Swapping side chains on a minibinder for a Caenimonas thioesterase

The target was a thioesterase from Caenimonas koreensis, or possibly one domain of it. Enzymes of this class hydrolyze thioester bonds.

Target sequence: MDLELSVTPPVTRRFLAGWADMDWNSHMANTAYLNKAVDARVLALADKGFPTDEFLRLRLGVVVMKDEIEYKREIKWMEEFDINFSLAGLAPDGSRFKVRNEVFRATGELAACITTTGGFLDLDARKLVAPPPAVLAAYRSLPRTEDYGDLPSSVKARND

The starting design, a 72-residue minibinder: SMEEIVEIYLKQFIEKAKKEGFSEEEAKKIFKENEDALRDILEEYEDEDEDLLDFESEDFFELLIYLLKEEQ

Folding the sequences together gives this model.
């Protein structure tokens, strides 16, 4: 057996806490944690073949339904930090996802934990949809959190 | 009530759309066309016992602005 197939490698990215990220006391503003987590997700999905313009070509909008943020430690101006990206839940059809971004100081300490629930809007039909199979596969390829759980579909049943 | 919450989000979106250069009429039209999706999202909030005003509406509004820009 190929042991590499039994372990999903972490998805992580290093950022710099720049001037625009700071509040007046030279620590990263609470809003900056979420903004950097979004950047980490966008960049990771782009690496998987789904940059923002590919989502738009597919006529698929990502809709964030809920953000839950826990702040634990400050990050200082010009400090490097890492943000991971993991799957905490997914509907079988992929129409509802829950993802997690943990923000780590360069020293390894957890600075924030962000859990985001979302789904997909069909930009032409103007309704929540299951994503195309390739997009679903991209989400399924993420490492899973230890508290991973299946989610119900966000697609209303119309069959009959 | 759901109707009151939807009206709050409509008013918020109209202000955003005006800042982007769209008329109130254009904002109302695109919002109405996507209102069913918004209501579906908010119903999931109710099903999960969440406050409907805590919905993270800015991403949804940005999608509506994108659609308005496409129609120009």
């Amino acid at each position: 057996m190929d042991l590499e197939l039994s372990v999903t490698p972490p998805v992580t990215r290093r950022f710099l806490a720049g001037w625009a990220d700071m509040d007046w006391n030279s620590h990263m503003a609470n809003t900056a944690y979420l903004n950097k987590a979004v950047d980490a997700r966008v960049l990771a999905l782009a690496d998987k073949g789904f940059p923002t313009d590919e989502f738009l070509r597919l006529r698929l909008g990502v809709v964030v339904m809920k953000d839950e943020i826990e702040y634990k430690r400050e990050i200082k101006w010009m400090e490097e930090f890492d943000i991971n990206f993991s799957l905490a839940g997914l509907a079988p059809d992929g129409s509802r996802f829950k993802v997690r971004n943990e923000v780590f100081r360069a020293t390894g300490e957890l600075a924030a934990c962000i859990t985001t629930t979302g789904g997909f809007l069909d930009l032409d039909a103007r309704k929540l949809v299951a994503p195309p199979p390739a997009v679903l596969a991209a989400y399924r390829s993420l490492p899973r959190t230890e508290d991973y759980g299946d989610l119900p579909s966000s697609v209303k049943a119309r069959n009959d | 009530s759901m109707e009151e919450i939807v009206e709050i989000y409509l008013k918020q979106f109209i202000e955003k759309a005006k800042k982007e250069g769209f008329s109130e009429e254009e904002a109302k039209k695109i919002f109405k066309e996507n209102e069913d999706a918004l209501r579906d999202i908010l119903e999931e909030y109710e099903d999960e016992d969440e406050d409907l005003l805590d919905f993270e509406s800015e991403d949804f509004f940005e999608l509506l602005i994108y659609l308005l820009k496409e129609e120009q």

The site on the target centered on a strand running from Gly61 to Asp67, with the hydrophobic Val63, Val64 and Met65 along it. Leu56, Leu121, Leu123 and Leu128 offered more nonpolar surface, while Arg59, Lys66, Arg96, Arg126 and Lys156 supplied positive charge. The binder met this site with its second and third helices and the loop between them.

All structures here were computer models, and every effect on binding was an estimate that has not been tested by experiment. A script chose the swaps, and each mutant was built from and compared with the running best, initially the starting design.

The first mutant combined Y45W and E70D. The binder's Tyr45 had rested against target Met65 and hydrogen-bonded to its backbone, while Glu70 had formed a salt bridge with target Arg59. Predicted binding was sharply reduced. Trp45 lay against the target's Met65 and Lys66 without the hydrogen bond, whereas Asp70 kept its salt bridge. The missing tyrosine hydroxyl was a plausible cause, though the swaps were not tested separately.

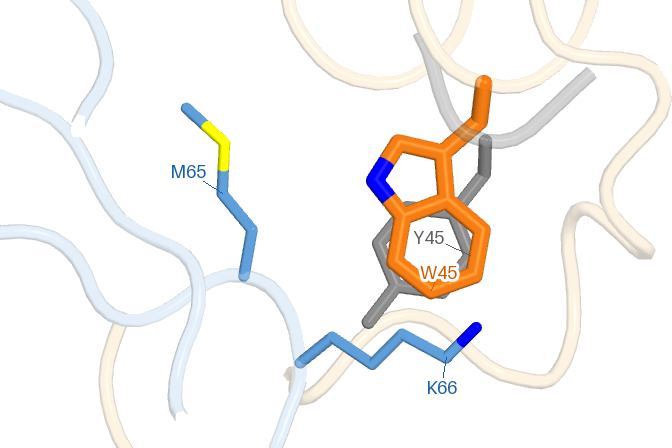
Y45W beside target Met65 and Lys66, with the old side chain in gray, the new one in orange and target residues in blue. Only one of the repeated predictions is pictured each time, with dashes for its possible hydrogen bonds; only those that persist from model to model count as bonds in the text.

Next came Y66F with E71A. In the binder's third helix, Tyr66 had leaned on target Leu56, and Glu71 had only grazed target Arg126. This mutant was predicted to bind far more weakly. It had no reliable modeled position on the target, so there were no contacts to show whether the lost hydroxyl or the lost charge mattered more.

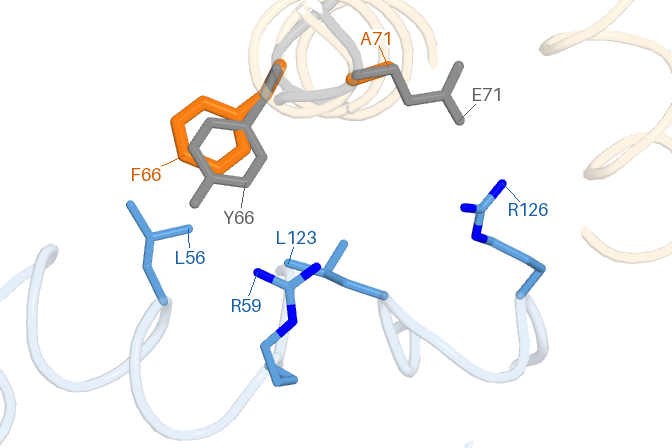
Y66F and E71A overlaid on the earlier design's pose, near target Leu56, Arg59, Leu123 and Arg126.

E44I was tried alone. Glu44, in the binder's second helix, had sat against the target's Arg96 and Ser154, making a salt bridge with the former and a hydrogen bond with the latter. Predicted binding was improved, and this mutant became the running best. Ile44 touched the same residues without either polar bond. Polar bonds have to repay the cost of stripping water from a charged group, so a nonpolar side chain against the arginine's hydrocarbon stem may have been the better bargain.

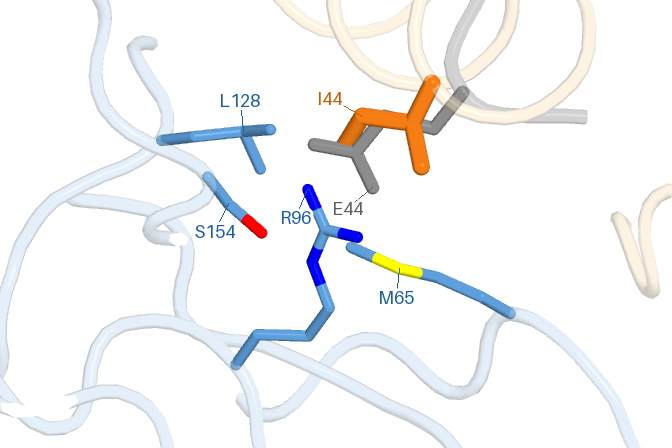
E44I with target Met65, Arg96, Leu128 and Ser154.

E56L changed the binder's loop. Glu56 had contacted the target's Met65 and Lys66, shared a backbone-to-backbone hydrogen bond with Met65, and sat near the like charge of target Asp67. The result was a large drop in predicted binding. No trustworthy pose emerged to explain it, but removing the charge repulsion was evidently not enough in itself.

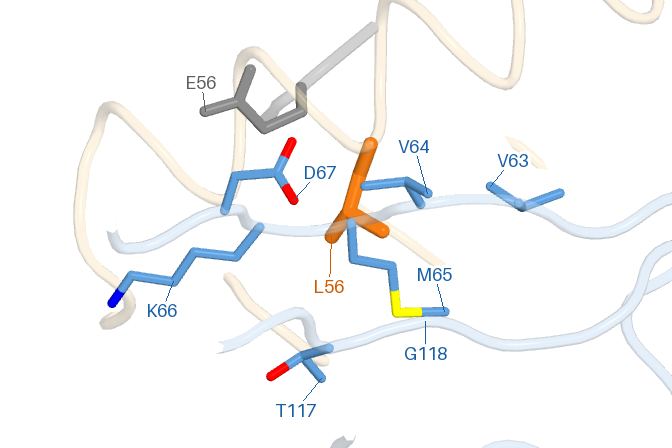
E56L superimposed on the earlier design's pose, alongside target residues Val63 to Asp67.

D40P was paired with D54N. The binder's Asp40 had touched target Leu128 and formed a salt bridge with target Lys156, while Asp54 had just brushed target Met65. Binding was predicted to be much weaker, and the mutant could not be placed with confidence. Proline lacks the backbone NH that a helix relies on, so it may have distorted the second helix, although D54N could also have contributed.

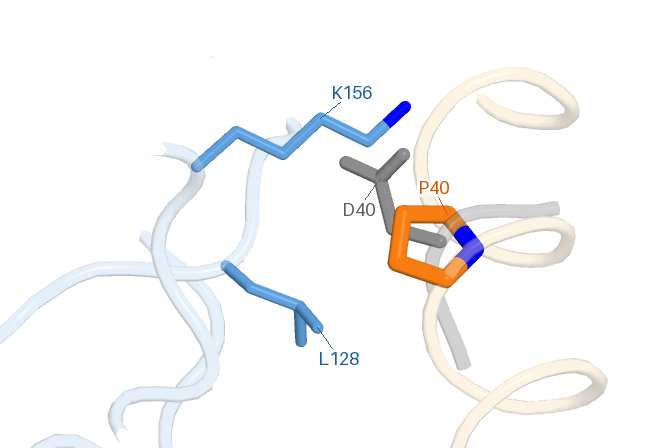
D40P placed on the earlier design's pose, with target Leu128 and Lys156.

Another mutant carried A37Y and E50S. The binder's Ala37 had been in faint contact with the target's Leu121, Arg126, Lys127 and Leu128, and Glu50 had paired with target Lys66. Predicted binding fell steeply, again without a dependable pose. A tyrosine may have been too big for the space around the alanine, and serine could not form a salt bridge, but the two effects could not be separated.

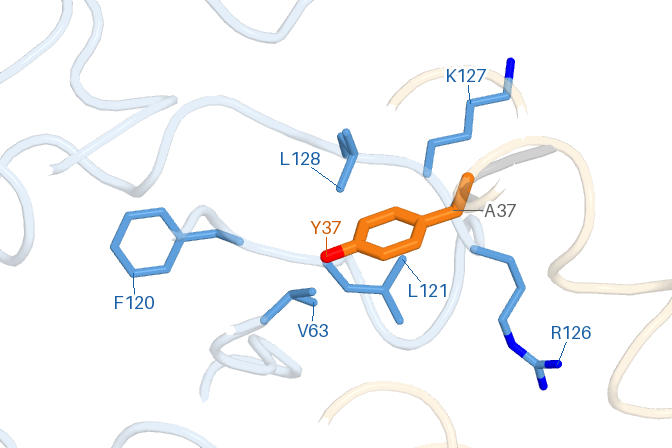
A37Y laid onto the earlier design's pose, among target Leu121, Arg126, Lys127 and Leu128.

E33T and D40N each neutralized an acid in the binder's second helix. Glu33 had been salt-bridged to target Arg126, and Asp40 to target Lys156 while also touching Leu128. The mutant was predicted to bind more weakly. Thr33 still hydrogen-bonded to the arginine and Asn40 still met the leucine, but the salt bridges were gone, suggesting that at least one of these charges was useful.

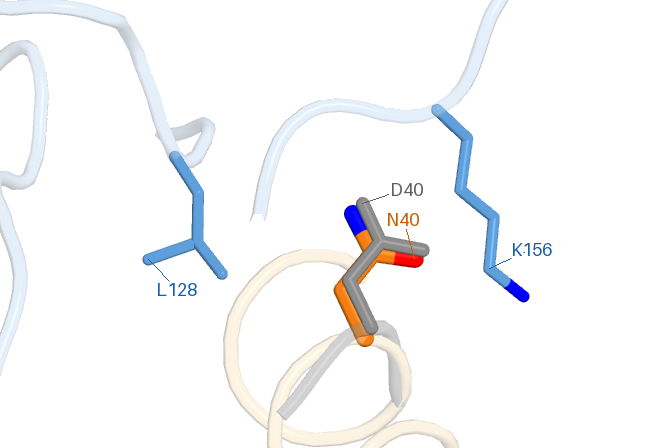
D40N next to target Leu128 and Lys156.

N34W came with E71D. The binder's Asn34 had rested on target Arg126, which Glu71 only skimmed. Predicted binding was essentially unchanged, so neither swap was kept. Trp34 spread across the target's Leu121, Leu123 and Arg126, and Asp71 made no lasting contact. Meanwhile the binder's Leu63 slipped off target Gly61 and Leu121, and its Leu67 off Arg126, so the tryptophan may have traded existing contacts for new ones.

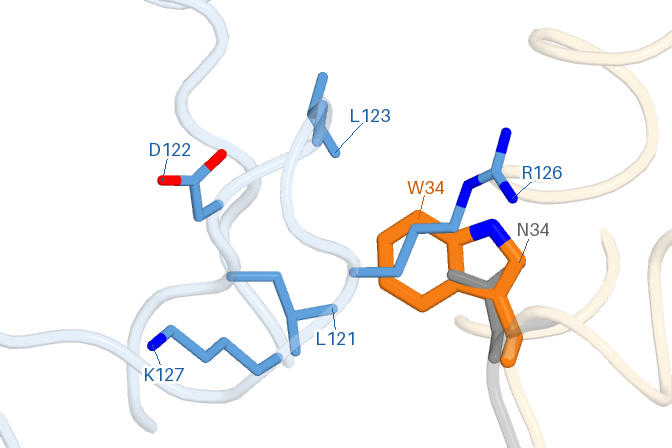
N34W with target Leu121, Leu123 and Arg126.

I30M and E56P followed. The binder's Ile30 had hardly reached target Arg126, while Glu56 had lain along the target's Met65 and Lys66, with its backbone bond to Met65 and its charge near Asp67. This mutant was predicted to bind more tightly, and both swaps joined E44I in the running best. Met30 remained marginal, and Pro56 stayed against Met65 and Lys66 without the hydrogen bond or the repulsion. Since leucine had also removed the charge and fared poorly, proline may have helped by stiffening the loop, though a contribution from Met30 could not be excluded.

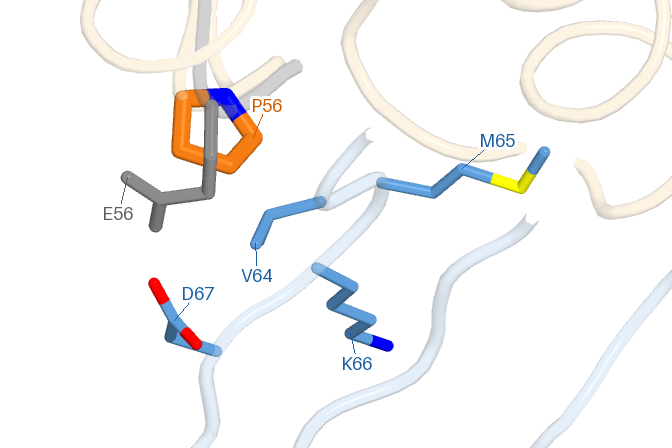
E56P against target Val64, Met65, Lys66 and Asp67.

E43Q and E50D altered the binder's Glu43, which had paired with target Lys156, and Glu50, which had paired with target Lys66. Predicted binding stayed about level, and the running best stood. Gln43 had no consistent partner, but the shorter Asp50 held its salt bridge, and the binder's Glu48 switched from target Arg96 to Lys66. These charge pairs seemed to have some freedom to rearrange.

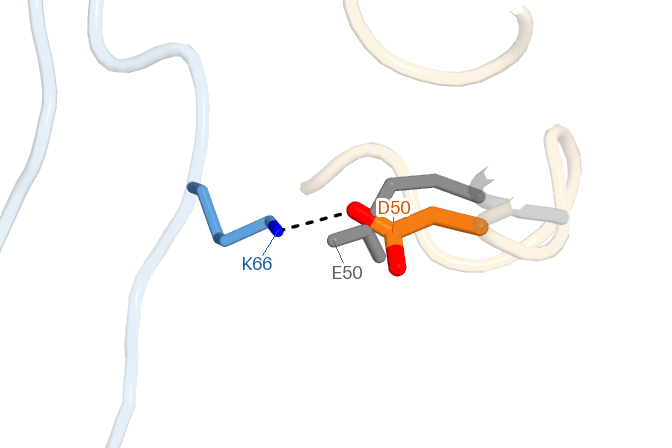
E50D and target Lys66.

F55L replaced the binder's Phe55, a loop residue that had pressed against target Met65. The mutant was predicted to bind much more weakly. Leu55 made no stable contact with the target, and the neighboring Pro56 came away from target Lys66. Aromatic rings pack well against methionine, and leucine probably lacked the reach and flat face to do the same job.

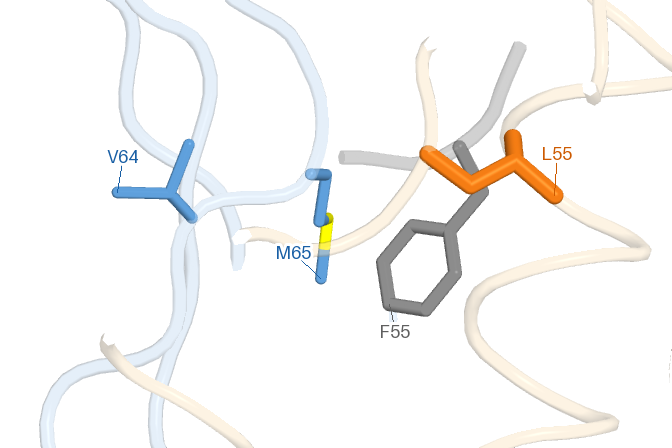
F55L near target Val64 and Met65.

I44F was then combined with P56N. In the running best, Ile44 had touched the target's Met65 and Arg96, and Pro56 its Met65 and Lys66. Predicted binding was reduced. Phe44 kept the isoleucine's partners and added target Thr117, but Asn56 only grazed target Val64 and Asp67, and the binder's Glu48 lost its bridge to Arg96. A looser loop was one possible explanation.

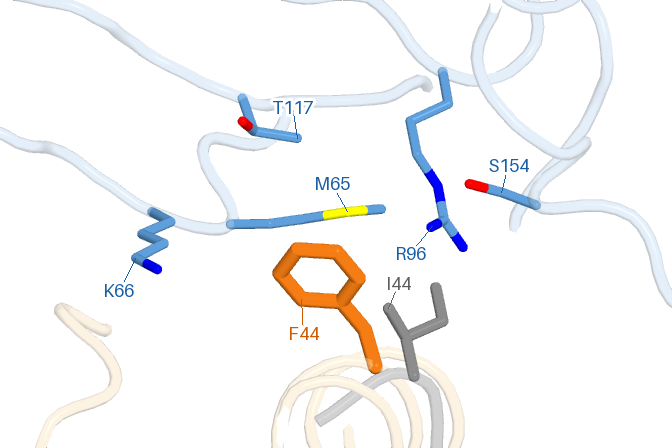
I44F with target Met65, Lys66, Arg96, Thr117 and Ser154.

E43D and F55Y made small changes to the binder's Glu43, the partner of target Lys156, and Phe55, which sat on target Met65. Weaker binding was predicted. Asp43 retained the salt bridge and Tyr55 still lay on the methionine, so the contacts did not account for the decline.

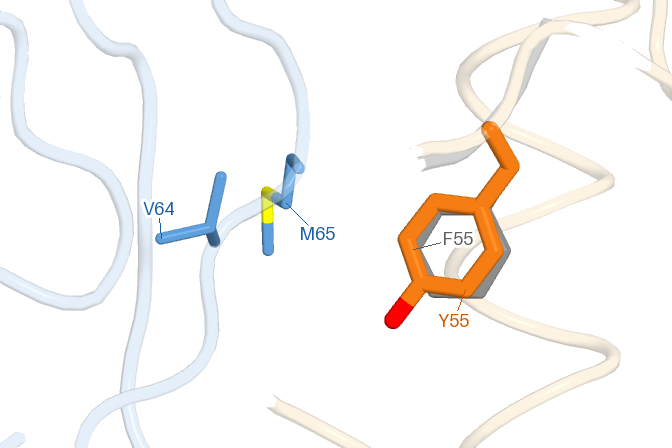
F55Y beside target Val64 and Met65.

I44F was also tested by itself, replacing the isoleucine that had contacted the target's Met65 and Arg96. Predicted binding was about the same, and Ile44 stayed. Phe44 rested on Arg96 but not Met65, while the binder's Ile41 left target Leu128 and Glu48 again lost Arg96. The position appeared to tolerate a larger nonpolar group, which pointed to P56N as the likely source of the loss in the earlier double mutant.

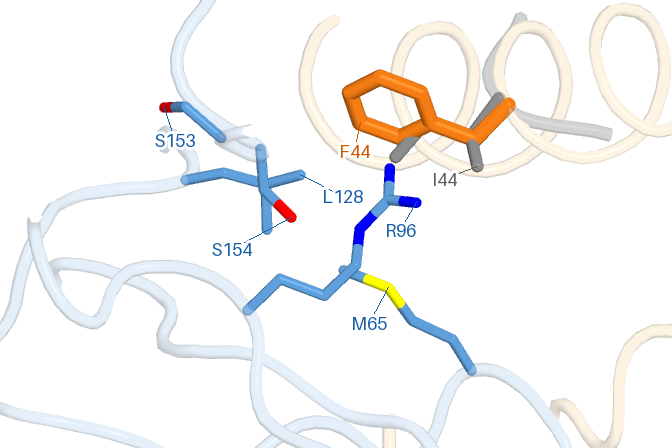
I44F with target Met65, Arg96, Leu128, Ser153 and Ser154.

M30Y put an aromatic ring in place of the binder's Met30, which had made only glancing contact with target Arg126. Predicted binding was greatly reduced. Tyr30 lay against the arginine and hydrogen-bonded to it, but the binder's Phe55 lost target Met65 and its Leu63 lost target Gly61. The new contact at the edge may have shifted the binder away from more valuable ones along the central strand.

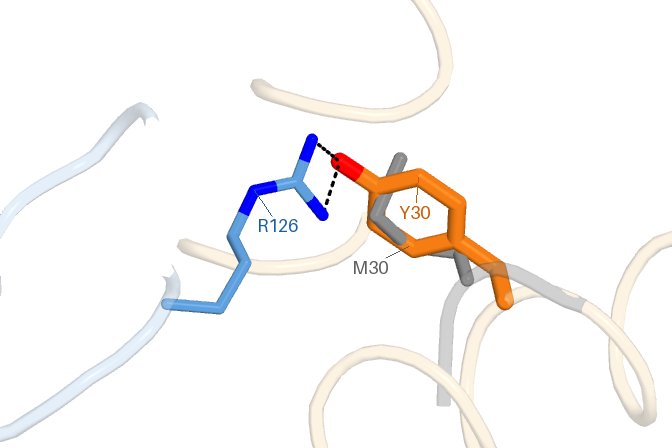
M30Y and target Arg126.

L63F enlarged the binder's Leu63, which had nestled against target Gly61. Far weaker binding was predicted for this mutant. Phe63 lay on the target's Leu121 and Leu123 instead, while the binder's Phe55 came off Met65 and its Asp59 off Val64. The ring was probably too bulky for the shallow space over the glycine and pushed the binder off the strand.

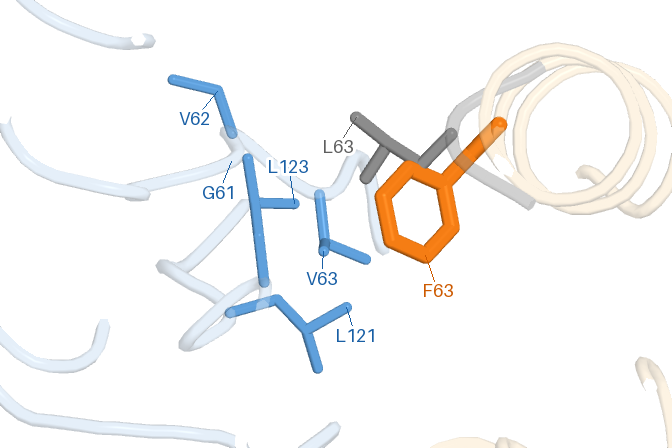
L63F among target Gly61, Val62, Val63, Leu121 and Leu123.

D59S changed the binder's Asp59, in the third helix, which had sat against target Val64. The mutant was predicted to bind more tightly and became the running best. Ser59 kept that contact and added a hydrogen bond to the valine's backbone. A small, neutral hydroxyl likely suited this spot because it could satisfy the strand's backbone without holding a charge against a hydrophobic side chain.

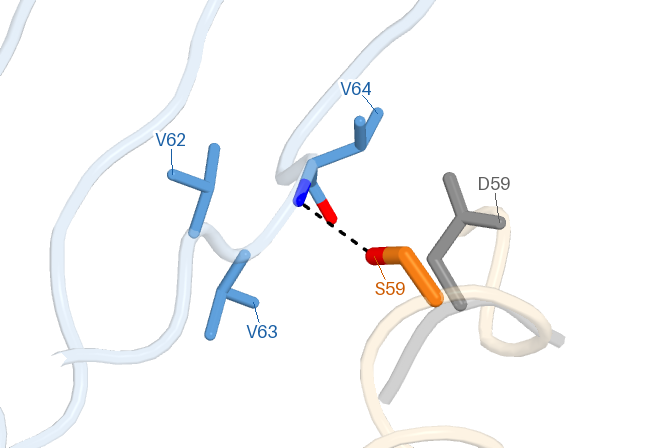
D59S alongside target Val62, Val63 and Val64.

A37G removed the methyl group of the binder's Ala37, which had lightly touched the target's Leu121, Arg126 and Leu128. Predicted binding was reduced. Gly37 made only faint contacts, no longer including Leu121, and the binder's Phe60 lost its contact with target Val63. Glycine tends to destabilize helices, which may have mattered as much as the missing methyl.

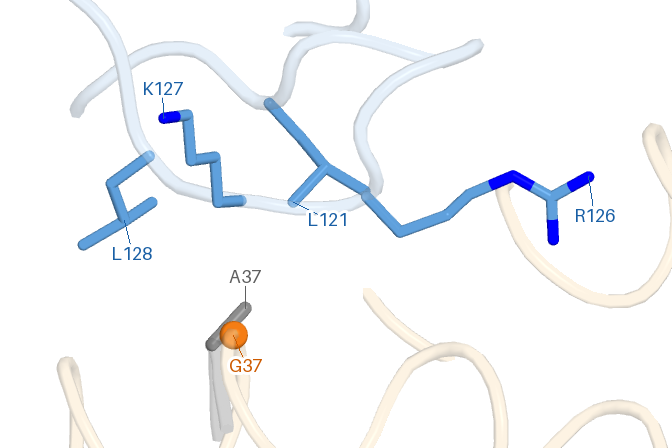
A37G facing target Leu121, Arg126, Lys127 and Leu128.

D40G was combined with L63E. The binder's Asp40 had been paired with target Lys156, and Leu63 had sat on the target's Gly61 and Leu121. Predicted binding dropped sharply, and no credible pose was found. Either swap could have been responsible, since one exchanged a salt bridge for a flexible glycine within a helix and the other put a charge on a nonpolar patch.

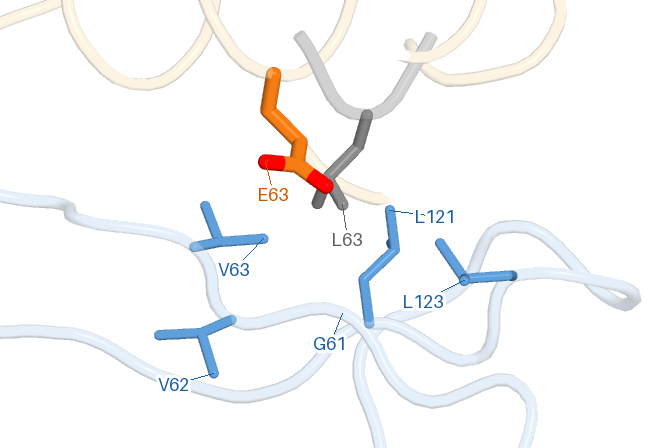
L63E overlaid on the earlier design's pose, near target Gly61, Val63, Leu121 and Leu123.

The best design overall was the D59S mutant, which carried I30M, E44I, E56P and D59S. It was predicted to bind far more tightly than the starting design, and its interface was modeled with confidence.

Final sequence: SMEEIVEIYLKQFIEKAKKEGFSEEEAKKMFKENEDALRDILEIYEDEDEDLLDFPSESFFELLIYLLKEEQ

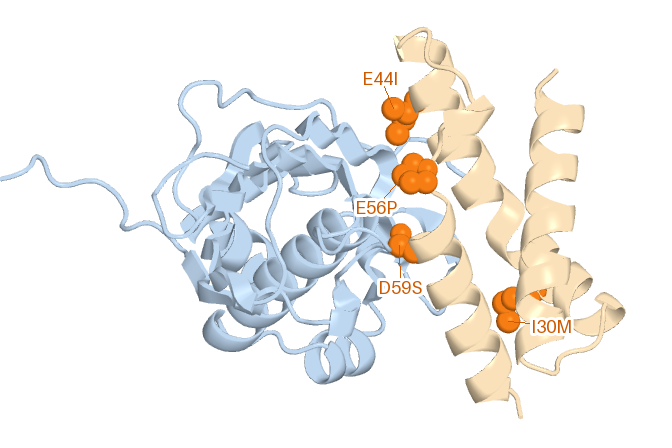
The final complex, with the target in pale blue, the binder in pale orange and the side chains that differ from the start as orange spheres.

The predictions favored a binder that fitted closely along the target's central strand. Target Met65 was surrounded by the binder's Ile41, Ile44, Tyr45, Phe55 and Pro56, while Tyr45 and Ser59 hydrogen-bonded to the backbone of Met65 and Val64, respectively. The preferred side chains were a nonpolar one at binder position 44, phenylalanine at 55, a small hydroxyl at 59 and leucine at 63, over target Gly61. Tyrosine at 45, proline at 56 and alanine at 37 also appeared favorable, on less clear-cut evidence. The binder's Phe60, Tyr66 and Leu67 extended the packing to target Val63, Leu56 and Leu123.

Around that core, the models favored acids facing the target's basic residues: Glu33 with Arg126, Asp40 and Glu43 with Lys156, Glu50 with Lys66, and Glu70 with Arg59. Not every salt bridge was needed, as the swaps E44I and E43Q suggested. The predictions argued against aromatic bulk at binder positions 30 and 63, leucine at 55 or 56, and glycine at 37. Mutants with proline or glycine at 40, tyrosine at 37 or a charge at 63 also fared poorly, though each carried a second swap. Above all, new contacts at the edge did not improve predicted binding when they came with a loss of packing along the strand.